The target is a bacterial PhoU domain-containing protein.

Target sequence: MDPVTLETTIKVHLKEIRERLDHAASIARAAQTCAHTGDIEKGVEIALDIEQLIYEVNTLLNAASLVNRISKT

Starting nanobody, numbered sequentially along the chain: QVQLVESGGALVQPGGSLRLSCAASGFTVSKNAVRWYRQAPGKEREWVATIRWFDGRTAYEDSVKGRFTISRDDARNTVYLQMNSLKPEDTAVYYCAKLVLDPATKETYFSWGQGTQVTVSS

The predicted pose of the binder on its target:
């Protein structure tokens, strides 16, 4: 795989990571607001949407790390 | 644009059954969590059930567990709420809802449908 393609792939992975973390942070703020108004159960129910986003971030981190190691060989 | 359209609300007798539909557009129910809420007269909206896209995980408010079932049809992009053993206290306007990220403000809020009326009385 040529160096430009490896670099572009890593840039896409990092962008995808940032987008998912931004989304998760937004959900966390909404959940926290619910908890602060006394609606604890609703807050937790909303926050459960974060689980899959975190899983995808971890997958993307592993992929970017692998591609980066390949680019050094 | 996200849109949710509820249907299937009706007048039913106690112990009866009813299935509500939530037709979705602007997103796919196979890639997003969808929720049912309800609002009885003079009360705040309360959460009823959620279906999430990863592995189809479902969750229910305690008073409806064992009586209500949330499901989805990915081909029709529709979420359902099957309501069995209906009681007068289930009388409410039922809304489906989806969490939406506002790309400008980065804030998350619910997008709601217009609601469908369920009335349980003898």
């Amino acid at each position: 795989m040529d160096p430009v393609t490896l670099e572009t792939t890593i840039k896409v992975h990092l962008k995808e990571i940032r987008e998912r973390l931004d989304h998760a942070a937004s959900i966390a703020r909404a959940a926290q607001t619910c908890a602060h108004t006394g609606d604890i159960e609703k807050g937790v129910e909303i926050a459960l949407d974060i689980e899959q986003l975190i899983y995808e971030v971890n997958t993307l981190l592993n992929a970017a790390s692998l591609v980066n190691r390949i680019s050094k060989t | 644009q996200v849109q949710l359209v509820e249907s299937g609300g009706a007048l039913v007798q106690p112990g009866g059954s009813l299935r509500l539909s939530c037709a979705a557009s602007g997103f796919t129910v196979s890639k997003n969590a969808v929720r049912w809420y309800r609002q009885a007269p003079g009360k705040e909206r309360e959460w009823v059930a959620t279906i999430r896209w990863f592995d189809g995980r479902t969750a229910y408010e305690d008073s409806v567990k064992g009586r209500f079932t949330i499901s989805r049809d990915d081909a029709r992009n529709t979420v359902y709420l099957q309501m069995n053993s209906l009681k007068p206290e289930d009388t409410a306007v039922y809304y489906c809802a989806k969490l939406v990220l506002d790309p400008a403000t980065k804030e998350t809020y619910f997008s709601w449908g217009q609601g469908t009326q369920v009335t349980v009385s003898s």

All structures and binding effects here are computed, not measured.

Does F110R, in the binder's CDR3, raise predicted binding? It doesn't; it lowers it, and the starting design remains the parent sequence. F110 rests against target I46, whereas the arginine mutant cannot be placed reliably on the target. A charged group is probably a poor partner for isoleucine, though there are no dependable new contacts to confirm this.

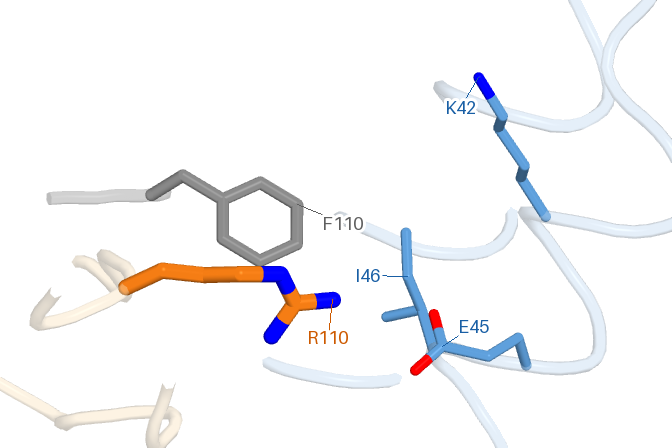
F110R near target K42, E45 and I46, with the old side chain gray, the new one orange and target residues blue. The close-ups each come from a single predicted structure, whose polar contacts are dashed; some don't hold up in repeat predictions, and the text doesn't count them.

Would the CDR3 mutant L101Y bind less well than the parent sequence? No, it is predicted to bind far better, and it becomes the new parent. Leucine lies against target H23 alone, while tyrosine spans D22, H23 and S26, suggesting that the broad ring covers this helix more fully. Nearby, binder K106 gains a salt bridge to target D22, although the backbones of binder K106 and T108 lose their hydrogen bonds to target S26.

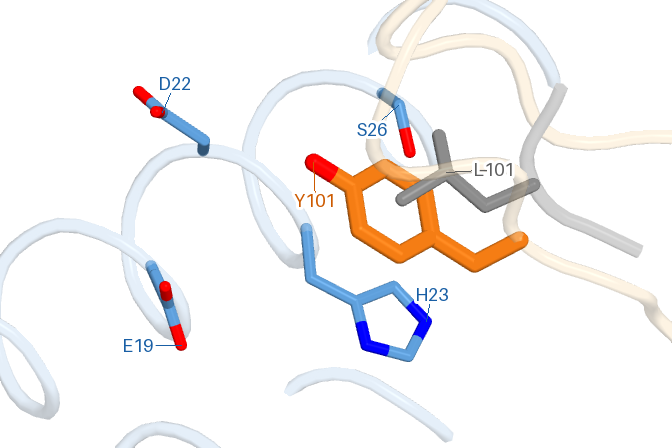
L101Y beside target E19, D22, H23 and S26.

After the CDR3 mutation E107D, does binding go down? No, it stays level in the prediction, and the parent sequence is kept. Glutamate only grazes target S26 and R29, and the shorter aspartate grazes S26. Binder K106 and T108 recover their backbone hydrogen bonds to target S26 while K106 loses its salt bridge to target D22, changes that may cancel.

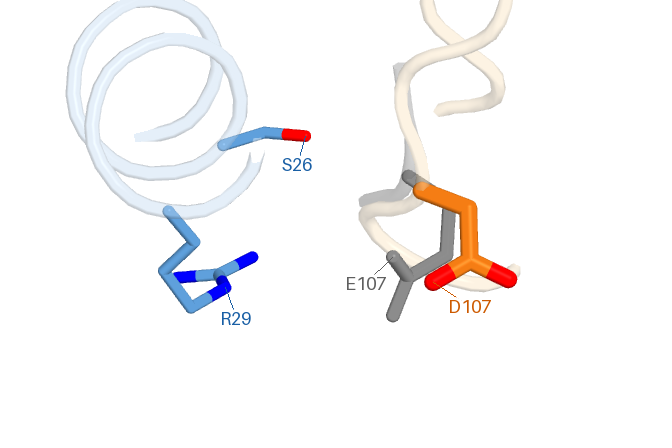
E107D with target S26 and R29.

Should D55Q, in CDR2, be carried forward? Yes; it seems to boost predicted binding and joins the parent sequence. Aspartate has no lasting contact with the target, while glutamine brushes target E51, and binder F54 now also lies against E51. Removing a negative charge near an acidic surface may matter more than the light new touch.

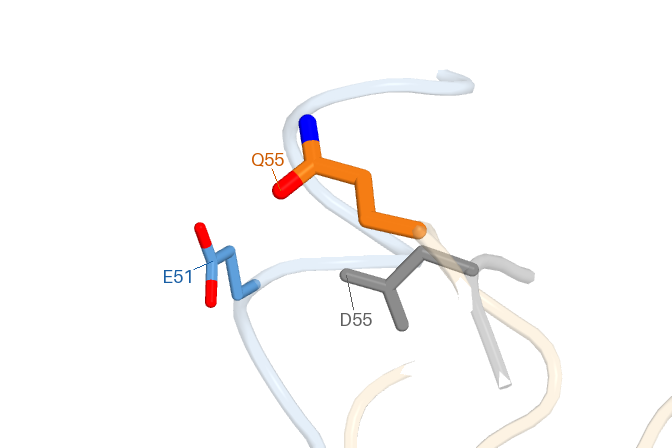
D55Q near target E51.

Is binding diminished in the CDR1 mutant A33V? Yes, computed binding is diminished, so alanine stays. Alanine scarcely reaches target D49. Valine presses against it, but binder R35 loses its hydrogen bond to the backbone of target E45. The branched side chain may crowd a polar arrangement worth more than the added packing.

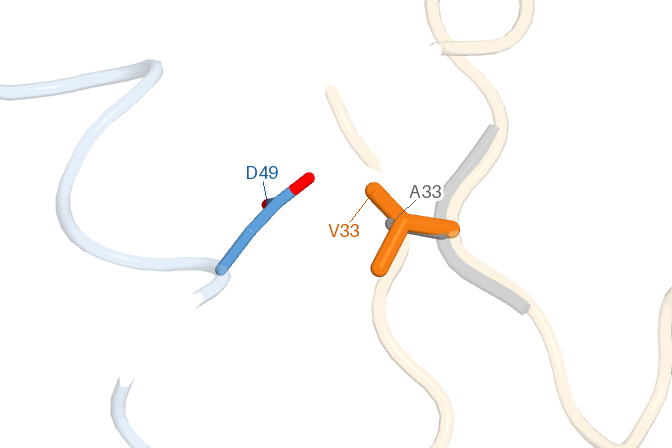
A33V beside target D49.

Does E107Y, in CDR3, raise binding? It doesn't; predicted binding is flat, and glutamate is retained. Both side chains merely skim target S26. Since neither a shorter acid nor an aromatic ring makes much difference, this side chain appears to contribute little.

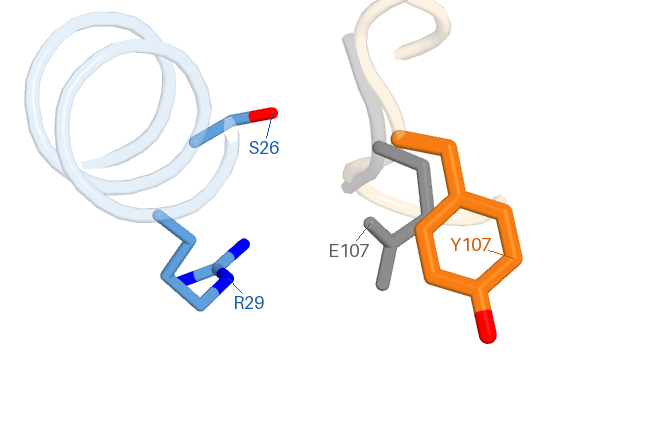
E107Y with target S26 and R29.

Would R35K/T108V, which alters CDR1 and CDR3, bind less well than the parent sequence? No, it is expected to bind better, and both mutations are carried forward. Lysine keeps arginine's packing against target E45 and its salt bridges to E45 and D49, but not the hydrogen bond to the E45 backbone. Valine gives up threonine's hydrogen bond to target S26 while still lying against S26 and I27, and binder L99 shifts from target I46 to I27. A more hydrophobic cluster around I27 is a plausible benefit, but neither mutation can be credited alone.

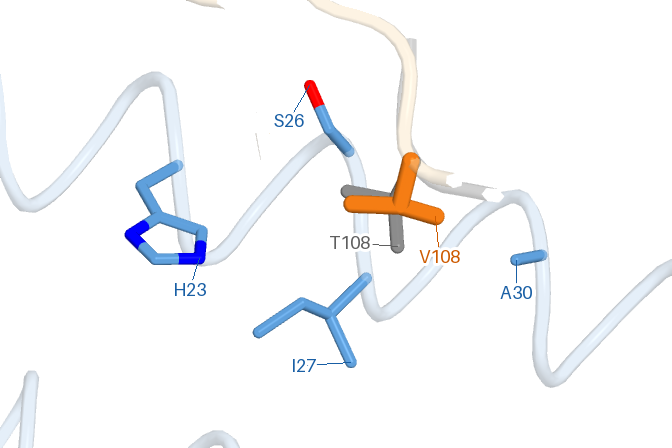
T108V among target H23, S26, I27 and A30.

After L99Y in CDR3, does binding go down? Yes, predicted binding falls sharply, and leucine stays. Leucine sits against target I27, whereas tyrosine contacts target I46 and binder F110 loses its hold on that residue. The larger ring seems to displace a useful neighbour while abandoning leucine's own contact.

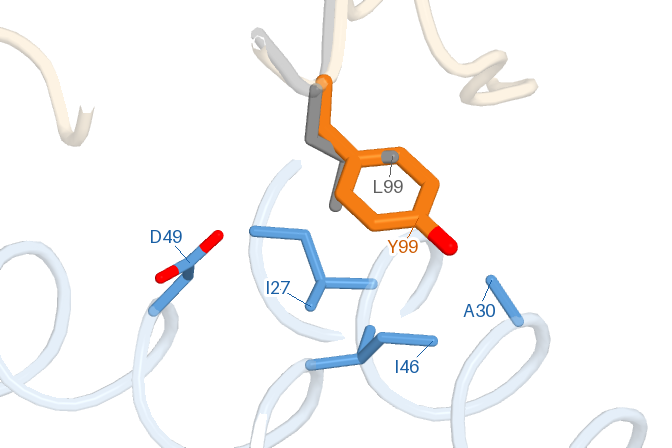
L99Y among target I27, A30, I46 and D49.

Should the CDR2 mutation T50H go into the parent sequence? No; it seems to undermine modelled binding. Histidine hydrogen-bonds to target E45 just as threonine does, but binder R52 loses its salt bridges to target E45 and D49 and its bond to the E45 backbone, pairing with E51 instead. The bulkier ring may push R52 aside. New packing of binder W47 against target E41, and of binder L99 against target D49, evidently does not compensate.

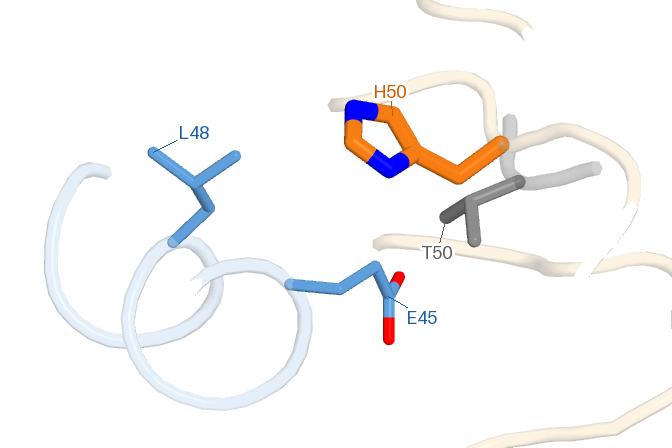
T50H near target E45 and L48.

Is binding diminished in the CDR3 mutant Y101Q? Yes, it is predicted to be greatly diminished, so tyrosine is kept. Glutamine retains the contact with target H23 but not those with D22 and S26. Binder R52 also leaves target E45 and D49 for E51, while binder E107 gains a salt bridge to target R29. Leucine and glutamine both reach only H23 and both fare far worse than tyrosine, which points to the ring's breadth as the useful feature.

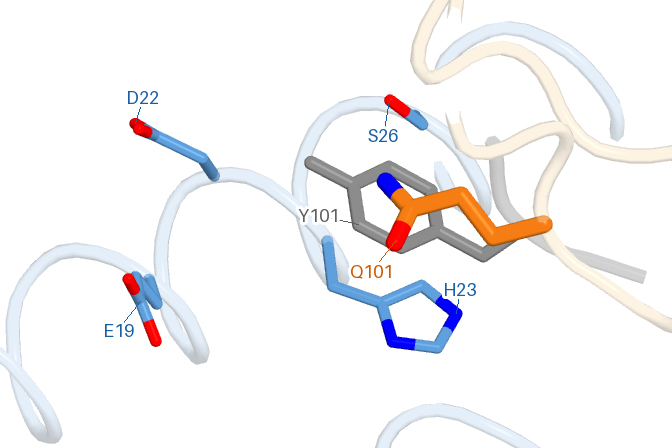
Y101Q beside target E19, D22, H23 and S26.

Does K35R/K106G, in CDR1 and CDR3, raise binding? It doesn't; computed binding is flat, and the parent sequence stands. Arginine makes the same salt bridges to target E45 and D49 as lysine. Glycine at 106 preserves the backbone hydrogen bonds to target S26 and R29, and sheds both an attraction to target D22 and a likely repulsion from target R18. Those effects may balance, although the two mutations could also be offsetting each other.

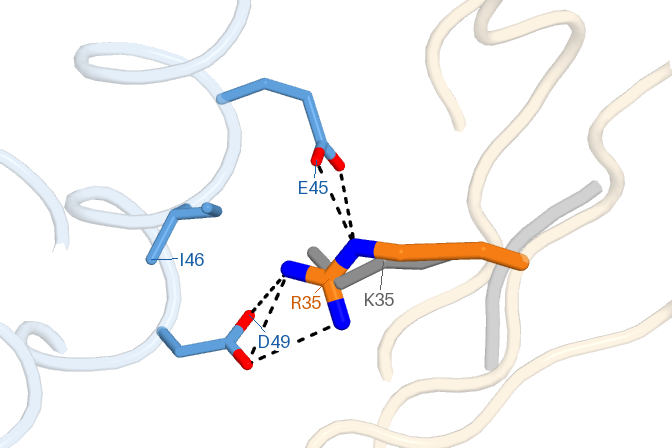
K35R with target E45, I46 and D49.

Would the CDR3 mutant F110I bind less well than the parent sequence? Yes, less well by prediction, and it is set aside. Phenylalanine reaches target I46, but isoleucine makes no persistent contact. The mutant falls behind even though binder W47 gains a hydrogen bond to target E45 and binder L99 settles against target D49. Hydrophobic character alone seems insufficient without the ring's reach.

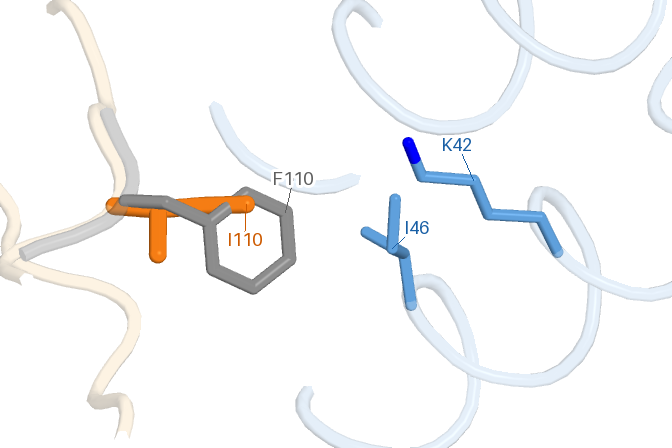
F110I near target K42 and I46.

After K106R in CDR3, does binding go down? No, modelled binding stays level, and lysine remains. Arginine reproduces the salt bridge to target D22, the like-charge approach to R18 and the backbone hydrogen bonds to S26 and R29. Together with the glycine-containing mutant, this suggests that the backbone matters more here than the side chain.

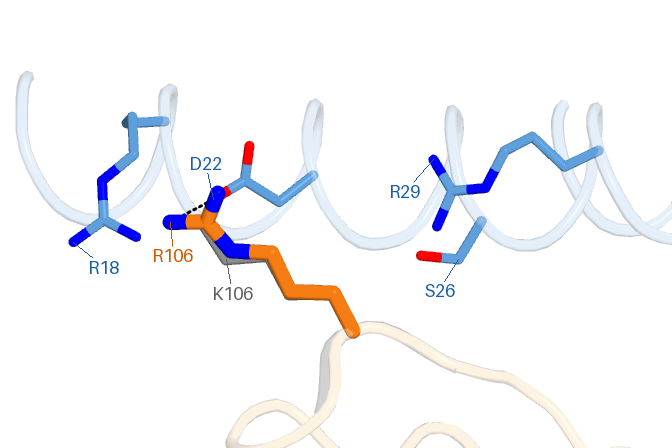
K106R among target R18, D22, S26 and R29.

Should R52K, in CDR2, be carried forward? No; it seems to undermine predicted binding severely. Arginine forms salt bridges with target E45 and D49, hydrogen-bonds to the E45 backbone and lies against L48. Lysine replaces all this with a salt bridge to target E51. Binder F54 loses its contact with E51, while binder F110 picks up target K42. Positive charge is apparently not enough, since lysine's amine cannot spread across several partners as a guanidinium group can.

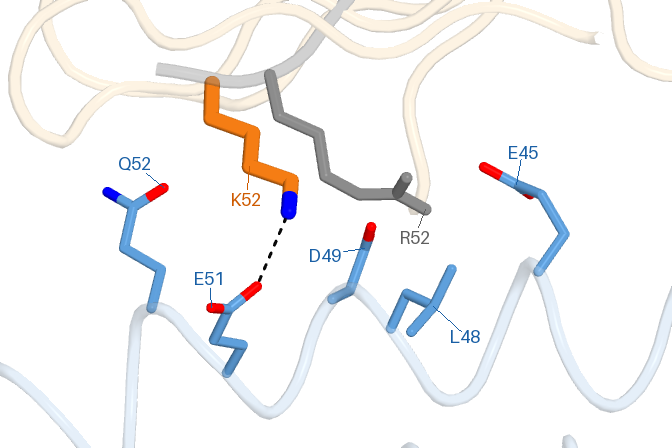
R52K with target E45, L48, D49, E51 and Q52.

Is binding diminished in the R52W mutant, at the same CDR2 position? Yes, computed binding is much diminished, and arginine stays. Tryptophan lies against target L48 and D49 and hydrogen-bonds to D49, but the salt bridges and the bond to the target's E45 backbone are gone. A flat hydrogen-bond donor with no charge seems a poor substitute beside these acids.

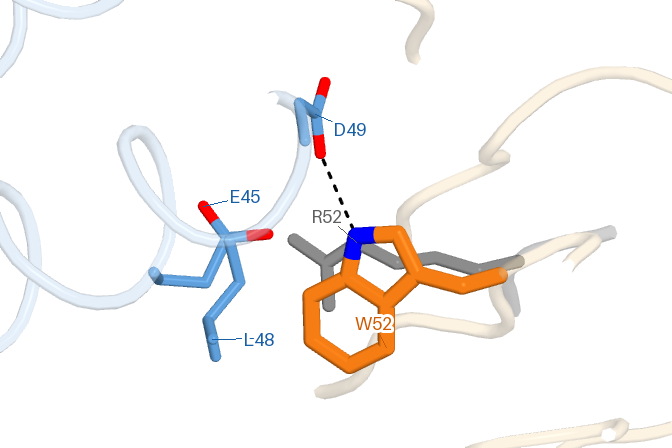
R52W beside target E45, L48 and D49.

Does F54Q/F110R, in CDR2 and CDR3, raise binding? It doesn't; it lowers predicted binding greatly, and neither mutation is kept. In the parent sequence, F54 lies across target E51, Q52 and Y55, and F110 meets target I46. The mutant has no trustworthy placement, so its contacts cannot explain the result. Losing both aromatic contacts is a plausible cause, but F110R was already unfavorable in the starting design, and the share due to F54Q is unknown.

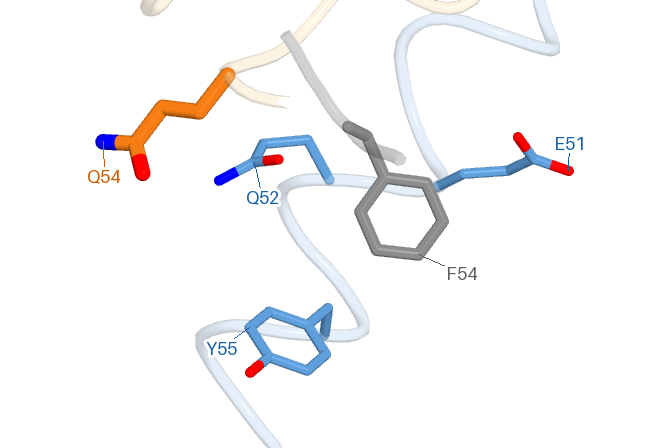
F54Q laid onto the parent's pose, with target E51, Q52 and Y55.

Would the CDR1 mutant A33K bind less well than the parent sequence? Yes, it is predicted to bind far less well, so alanine is retained. Where alanine only grazes target D49, lysine lies against it and hydrogen-bonds to the backbone of target L48. Binder Y37 and W47 also gain hydrogen bonds to target E45. However, binder R52 loses its contacts with target E45 and L48 and pairs with E51. As with valine, a larger residue here seems to disturb the neighbouring basic side chains.

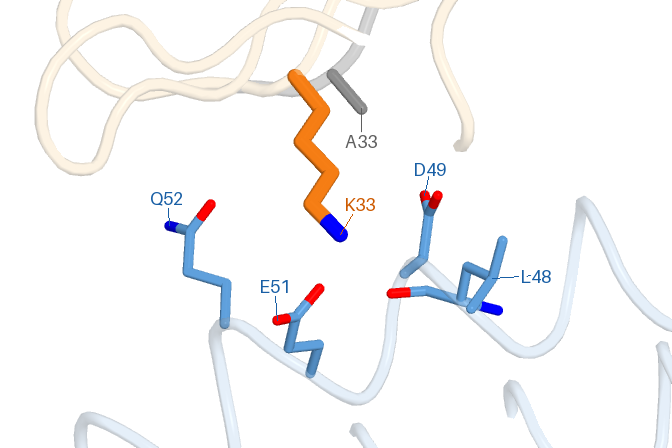
A33K among target L48, D49, E51 and Q52.

The best design overall carries R35K/D55Q/L101Y/T108V. It is predicted to bind far better than the starting nanobody, with moderate confidence in the modelled interface.

Final sequence: QVQLVESGGALVQPGGSLRLSCAASGFTVSKNAVKWYRQAPGKEREWVATIRWFQGRTAYEDSVKGRFTISRDDARNTVYLQMNSLKPEDTAVYYCAKLVYDPATKEVYFSWGQGTQVTVSS

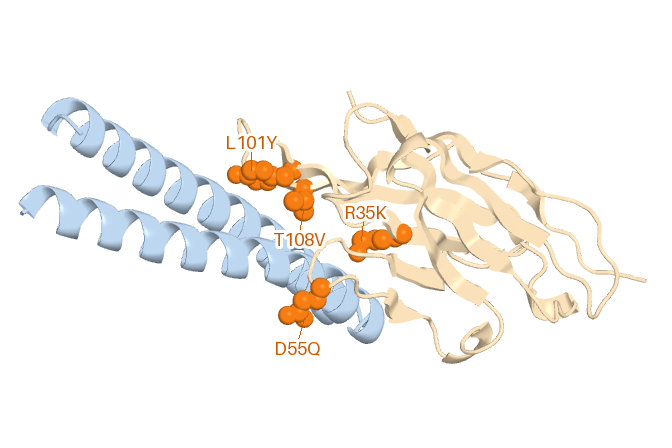
The final complex, with the target pale blue, the binder pale orange and side chains that differ from the start as orange spheres.

The predictions favor a binder that meets the target's acidic E45 and D49 with well-placed positive charge: arginine specifically at binder position 52, and lysine or probably arginine at 35. Binder W47 and T50 also engage target E45. Further along that helix, binder W53 and F54 cover target Q52, binder R57 pairs with target E51, and neutral glutamine is preferred to aspartate at binder position 55.

In CDR3, they favor tyrosine at 101 across target D22, H23 and S26, phenylalanine at 110 against target I46, and leucine at 99 beside target I27. Valine at 108 fits there too, though its benefit appears only alongside R35K. Binder position 106 seems to work mainly through its backbone, and 107 tolerates quite different side chains.

The changes to avoid, by these predictions, are added bulk at binder positions 33, 50 and 99, loss of the rings at 101 and 110, and anything that draws binder R52 away from target E45 and D49, even when new contacts form in exchange.